Researcher: The site on this head-to-tail connector complex protein mixes greasy side chains with lysines and arginines, so a binder has to cover nonpolar surface beside charges that are costly to strip of water.

The target sequence is: MSTAFSKRMQGVGTRLLTKFGSTVSLIRAGSKVWDEVLGEYVWPADEVLPLKAVPVPVNAGLVNGTTIQAGDMIVKADYSVVPKMEDKVQFGGEQWSVVAIEKKMVNDDVVAYFIQVRK

The starting 66-residue minibinder is: SNMEERLERLTDVAAEYVKENIKMDEKELKRKTKKYKKAAKKNQKKFEGLSDDEIIDLFLAAIIFE

Folding the sequences together gives this model.
Amino acid sequence: MSTAFSKRMQGVGTRLLTKFGSTVSLIRAGSKVWDEVLGEYVWPADEVLPLKAVPVPVNAGLVNGTTIQAGDMIVKADYSVVPKMEDKVQFGGEQWSVVAIEKKMVNDDVVAYFIQVRK
Amino acid sequence: SNMEERLERLTDVAAEYVKENIKMDEKELKRKTKKYKKAAKKNQKKFEGLSDDEIIDLFLAAIIFE
């Protein structure tokens, strides 16, 4: 159950990302669907979710050449959209793959997602 | 100055909230707290007219969302 402090920090995060965020989308592939008319499986269009977020470069001091690579970005994203490892993140006219998802927690509540992405 | 002392106190309040509510390495929390105290001292004018809670929220956001 959310606390007053957790709700406060969710609100602060959303306000800051609304004010200072970039145009970012989360791209989610659908599952194939049986088409009774065609008698075959079809892939629905990807789901495109607007994401209140700001992409920033990974901290250069954290680059290790394995789990965190030069050129990786951190997408600091609002709590209201839950990312998945299979998602793509689109910004700057480019599509990025999700490498890792960090939940920023206050008590038992997520207040933001920091999504590590790689081209 | 009075504003400098206020900002230093409110940064410490924010750091304590982080310590009580978030799993963060204590060395990292100390580093961030020191960083944002310095930044606040250099930018005192931008805190004029803000309530204590608004200032605490700005420090909380800086520490949590850096």
């Amino acid at each position: 159950m959310s606390t007053a402090f957790s709700k406060r920090m969710q609100g602060v995060g959303t306000r800051l990302l609304t004010k200072f965020g970039s145009t970012v989308s989360l791209i989610r592939a659908g599952s194939k669907v049986w088409d009774e008319v065609l008698g075959e499986y079809v892939w629905p269009a990807d789901e495109v979710l607007p994401l209140k977020a700001v992409p920033v470069p990974v901290n250069a001091g954290l680059v290790n050449g394995t789990t965190i690579q030069a050129g990786d970005m951190i997408v600091k994203a609002d709590y209201s959209v839950v990312p998945k490892m299979e998602d793509k993140v689109q910004f700057g006219g480019e599509q990025w793959s999700v490498v890792a998802i960090e939940k920023k927690m206050v008590n038992d509540d997520v207040v933001a997602y920091f999504i590590q992405v790689r081209k | 100055s009075n504003m400098e002392e206020r900002l230093e106190r409110l940064t410490d309040v924010a750091a304590e909230y982080v310590k009580e509510n978030i799993k963060m390495d204590e060395k990292e929390l100390k580093r961030k707290t020191k960083k944002y105290k310095k930044a606040a001292k250099k930018n005192q004018k931008k805190f004029e007219g803000l309530s204590d809670d608004e200032i605490i929220d700005l420090f909380l956001a800086a520490i949590i969302f850096e």

Modeller: Every structure and binding verdict here comes from computation rather than experiment. Each design is compared with the best so far, the template.

Researcher: Binder I64, in helix 3, rests against target M9 and V106. What does I64→K do?

Modeller: It is predicted to weaken binding greatly. No reliable pose emerges, but the likely cost is placing a charge against nonpolar side chains.

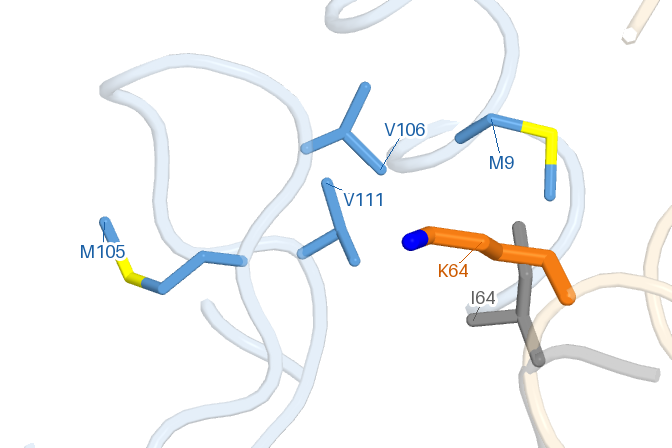
I64→K near target M9 and V106, with the old side chain gray, the new one orange and target residues blue. In every panel, a dashed line is a polar contact in that particular model; some don't hold up in repeat predictions, and the text doesn't count them.

Researcher: Binder N21, in helix 1, touches target F5. What about N21→L?

Modeller: That design is a poorer predicted binder, with no dependable placement to explain why. An aromatic neighbour apparently does not guarantee that a greasier residue fits.

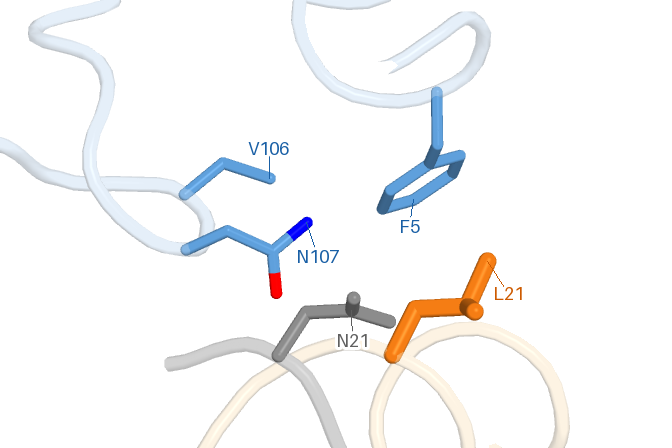
N21→L near target F5, V106 and N107.

Researcher: And N21→L/F65→W? Besides the F5 contact, this alters helix 3, where binder F65 meets target M9, G13, V111 and A112.

Modeller: Predicted binding is reduced, and the pose is uncertain. N21→L is already unfavorable alone, so tryptophan's own effect is unclear.

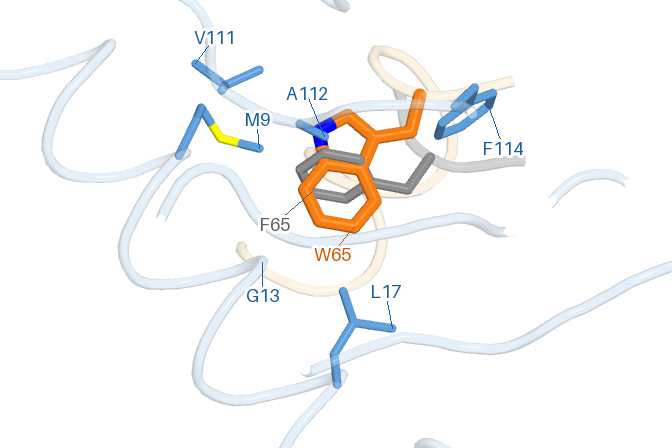
F65→W near target M9, G13, V111 and A112.

Researcher: Binder D57, in helix 3, forms a salt bridge with target R8 and touches V12. How does D57→T fare?

Modeller: It is less likely to bind, by the model. Its contacts are unresolved, but neutral threonine cannot form a salt bridge, which probably matters.

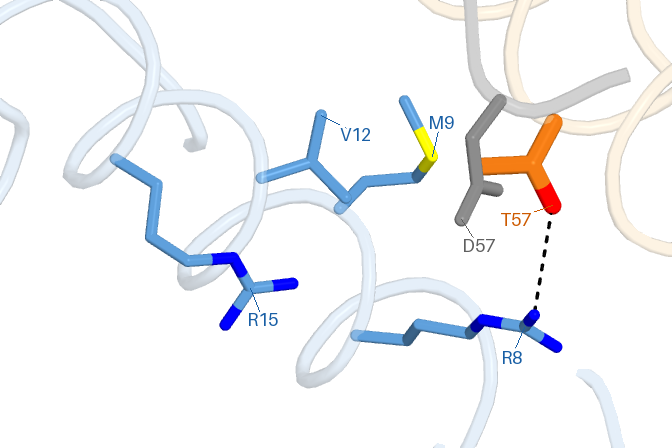
D57→T near target R8, V12 and R15.

Researcher: What of L60→W/F65→I? Binder L60, in helix 3, lies on target F5 and M9, while F65 covers the patch around target V111.

Modeller: This is expected to be a much weaker binder, and it finds no convincing pose. Tryptophan may crowd the target helix, or branched isoleucine may fit badly; the effects cannot be separated.

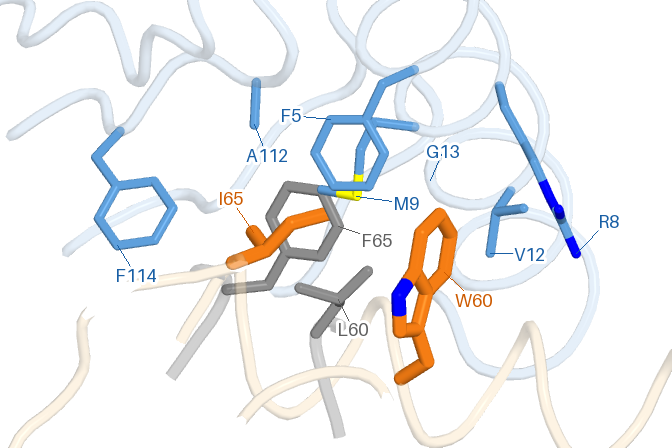
L60→W/F65→I near target F5, M9, G13 and A112.

Researcher: And F65→D alone, at that same patch?

Modeller: Predicted binding is reduced. The geometry is uncertain, though a carboxylate would presumably shed water for little return among those nonpolar residues.

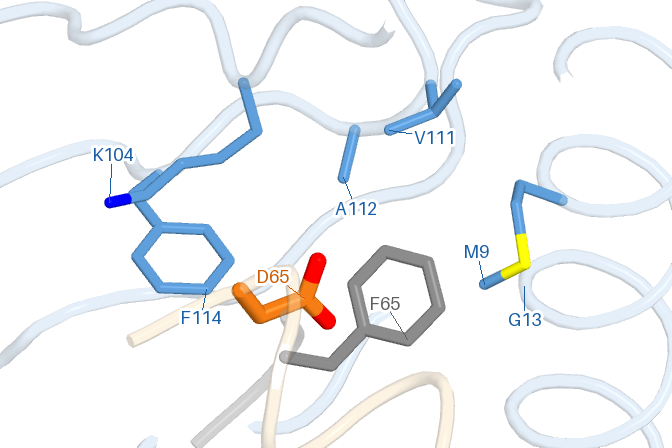
F65→D near target M9, V111 and A112.

Researcher: How about F65→M, again replacing the ring against target M9, G13, V111 and A112?

Modeller: It is predicted to strengthen binding greatly, and becomes the template. M65 touches target K104, V111 and A112, with a backbone hydrogen bond to K104. Elsewhere, binder Y17 gains target R8, binder L58 gains target L16, and binder E54 pairs with target K19. Binder D57 and L60 lose target R8 and F5, respectively. A flexible nonpolar chain may let the whole helix settle differently.

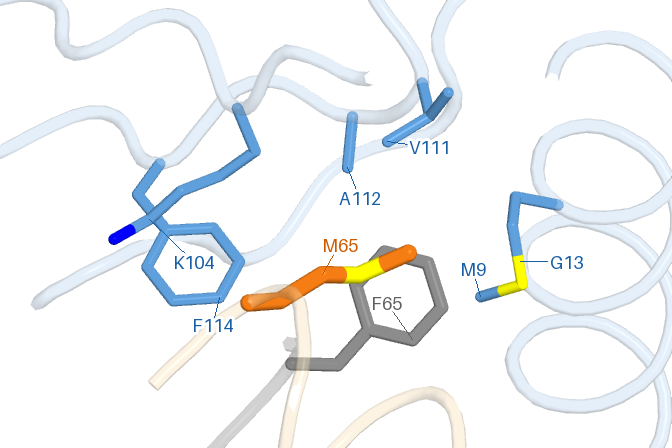
F65→M near target K104, V111 and A112.

Researcher: Binder D57 now pairs with target R15 and still touches V12. What does D57→I give?

Modeller: A far poorer predicted binder, without a trustworthy pose. As with threonine, losing the negative charge beside the target's arginines is the likely cause.

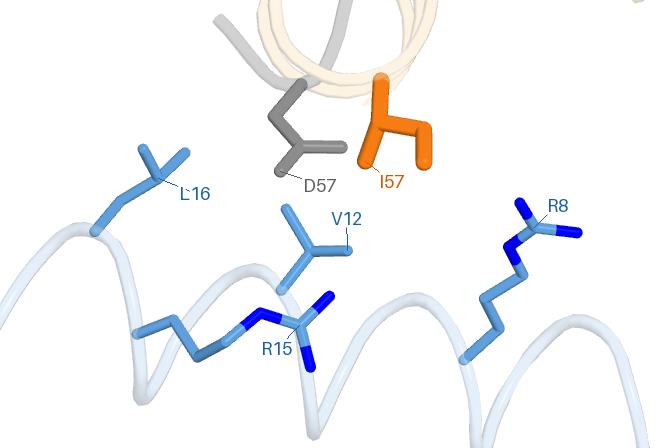
D57→I near target R8, V12 and R15.

Researcher: Binder E66, the chain's last residue, has a backbone hydrogen bond to target K104. What about E66→L?

Modeller: Predicted binding is sharply reduced. L66 touches target L16 and K76, with a backbone hydrogen bond to K76. Other contacts rearrange: binder N21 leaves target F5, and binder K35 approaches target K76. That meeting of positive charges, with the acid gone, may contribute.

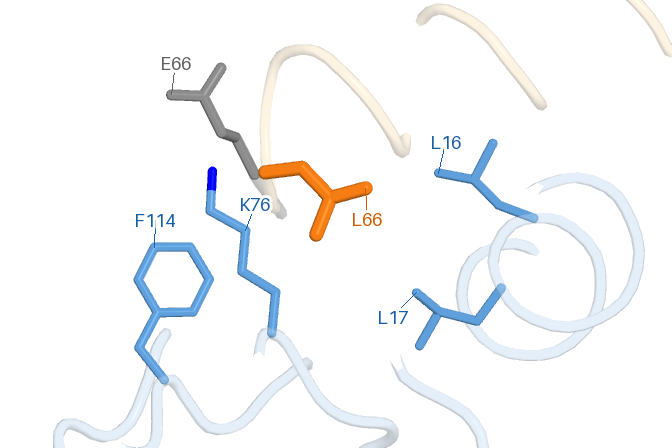
E66→L near target L16, K76 and F114, with the old binder laid onto the new pose.

Researcher: And N21→I/E54→S? Binder N21 touches target F5, and binder E54, in helix 3, makes the salt bridge to target K19.

Modeller: By the model, this design is far less likely to bind. It has no clear placement. Losing either the ion pair or polarity at position 21 could be responsible.

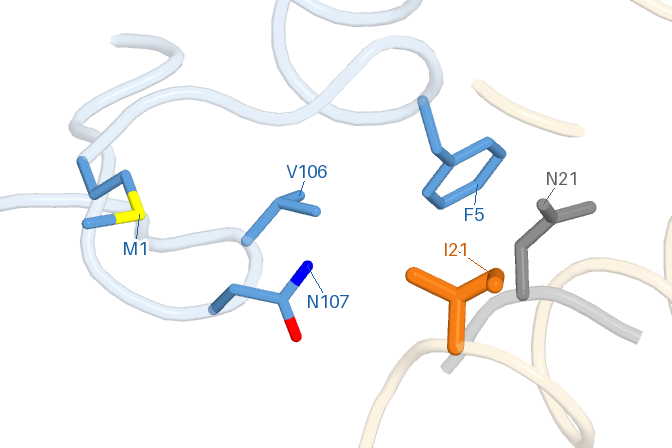
N21→I near target M1, F5 and V106.

Researcher: Binder Y17, in helix 1, leans on target R8. How does Y17→W compare?

Modeller: It is expected to be a much weaker binder. No firm pose is available, but the larger ring may not fit there.

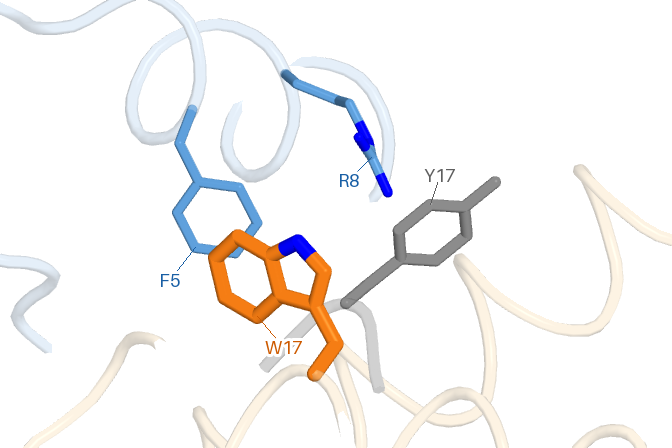
Y17→W near target F5 and R8.

Researcher: What about E66→D, at the residue with the backbone bond to target K104?

Modeller: The substitution is predicted to weaken binding. D66 only grazes K104, and binder M65 loses its hydrogen bond there. Binder D57 regains target R8, but binder Y17 loses it, and the salt bridge to target K19 goes. Since charge is preserved, reach seems to matter too.

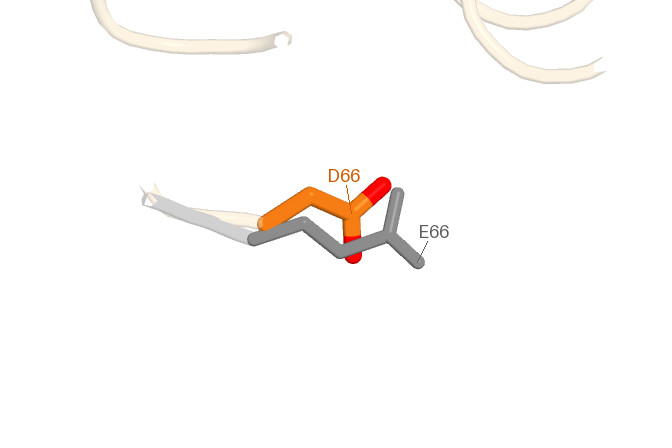
E66→D, with no target residue close enough to be drawn.

Researcher: And N21→D, where the binder meets target F5?

Modeller: Predicted binding is improved, making this the template. D21 still touches F5, while binder I22 loses target V106 and the binder's tail loses some contact with target K104. These contacts do not explain the gain; extra negative charge near a basic site might.

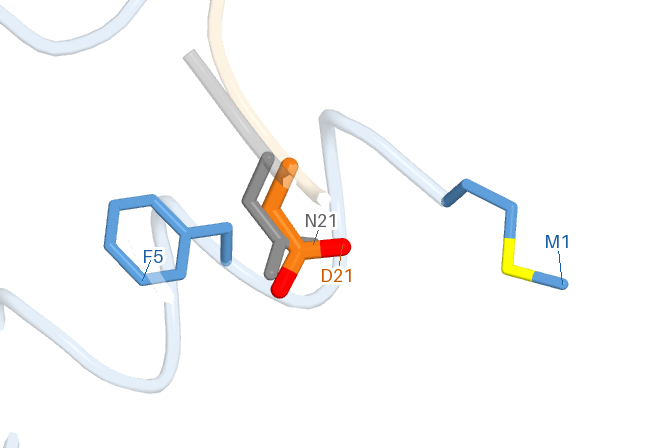
N21→D near target M1 and F5.

Researcher: Here binder D57 touches target V12 and L16 and pairs with R15. What does D57→Y do?

Modeller: It makes a far poorer predicted binder, with no settled pose. Threonine, isoleucine and tyrosine differ widely in shape, which points to the missing charge as their shared problem.

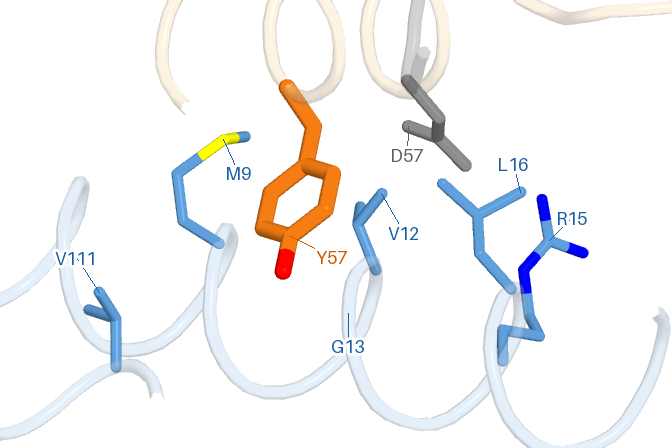
D57→Y near target V12, R15 and L16.

Researcher: Binder M65 contacts target V111 and A112, with a backbone bond to K104. What about M65→F in this template?

Modeller: Predicted binding is greatly reduced. F65 touches target M9, G13, V111 and A112, and its backbone bond switches to K76. Despite having more neighbours, the rigid ring probably seats the helix end less well.

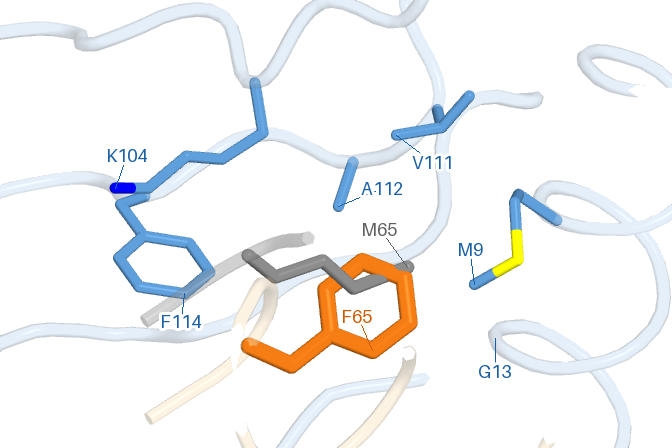
M65→F near target M9, G13, V111 and A112.

Researcher: Binder A61, in helix 3, just brushes target M9, V12 and L16. And A61→E?

Modeller: That design is much less likely to bind, by the model. E61 lies against target L16, probably pushing a charge into a greasy patch.

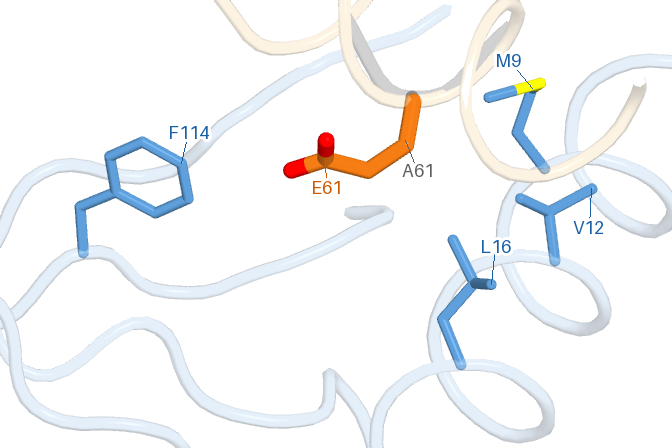
A61→E near target M9, V12 and L16.

Researcher: How about Y17→L/M65→F, changing the binder's contacts with target R8 and with V111 and A112?

Modeller: The pair is predicted to weaken binding greatly. L17 makes only glancing contact with target F5 and R8, while F65 meets target M9, K104, V111 and A112. M65→F alone carries a large penalty, so leucine may not be to blame.

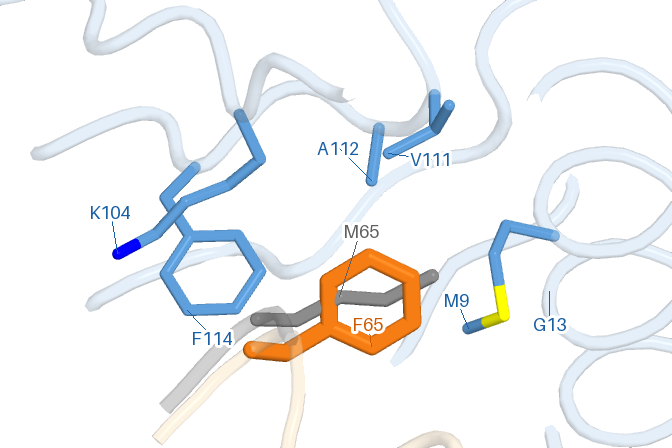
M65→F near target M9, K104, V111 and A112.

Researcher: And Y17→I/L58→I? Binder Y17 rests on target R8, and binder L58, in helix 3, on target L16.

Modeller: This is expected to be a stronger binder, and both substitutions are kept. I17 retains target R8, while I58 lightly touches target L16 and F20. The contacts offer no clear explanation, and neither substitution can be credited alone.

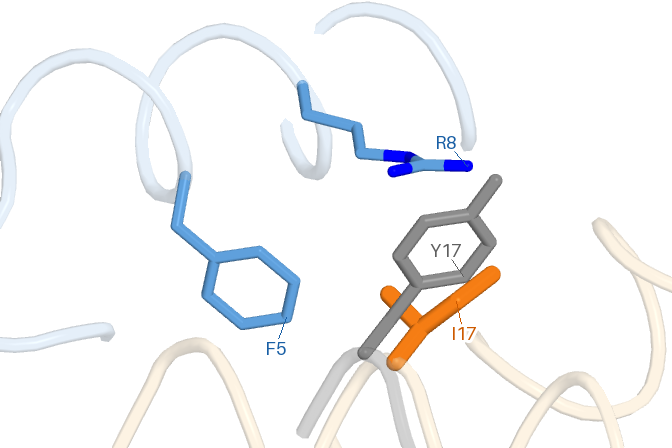
Y17→I near target F5 and R8.

Researcher: Which design ranks highest overall?

Modeller: That one, carrying Y17→I/N21→D/L58→I/F65→M. It is a far better predicted binder than the start, with a confidently modelled interface.

Its sequence is: SNMEERLERLTDVAAEIVKEDIKMDEKELKRKTKKYKKAAKKNQKKFEGLSDDEIIDIFLAAIIME

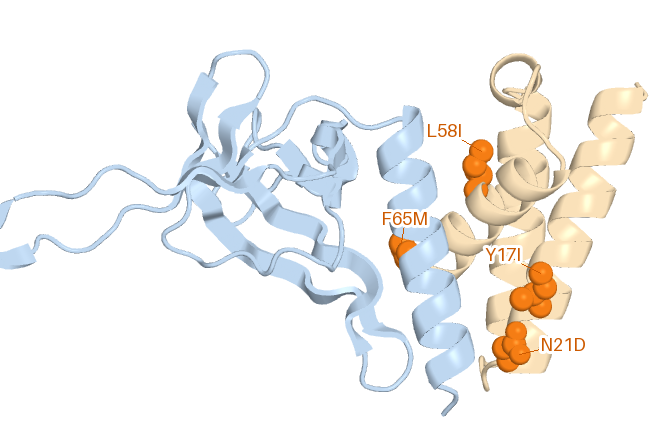
The final complex, with the target pale blue, the binder pale orange and side chains that differ from the start as orange spheres.

Researcher: So what does this target want from a binder?

Modeller: The predictions favor a nonpolar face on helix 3, flanked by acids. Binder L60, I64 and M65 gather around target M9, with M65 also reaching target V111 and A112. Flexible methionine is strongly preferred to phenylalanine there. Binder E54, D57 and E66 pair with target K19, R15 and K76, respectively; the evidence is clearest for aspartate at 57 and the longer glutamate at 66. On helix 1, aspartate suits position 21 beside target F5, and isoleucine at 17, at least alongside I58, suits target R8.

They disfavor charges at binder positions 61, 64 and 65, neutral replacements for D57, shortening or neutralizing E66, leucine at 21 and tryptophan at 17.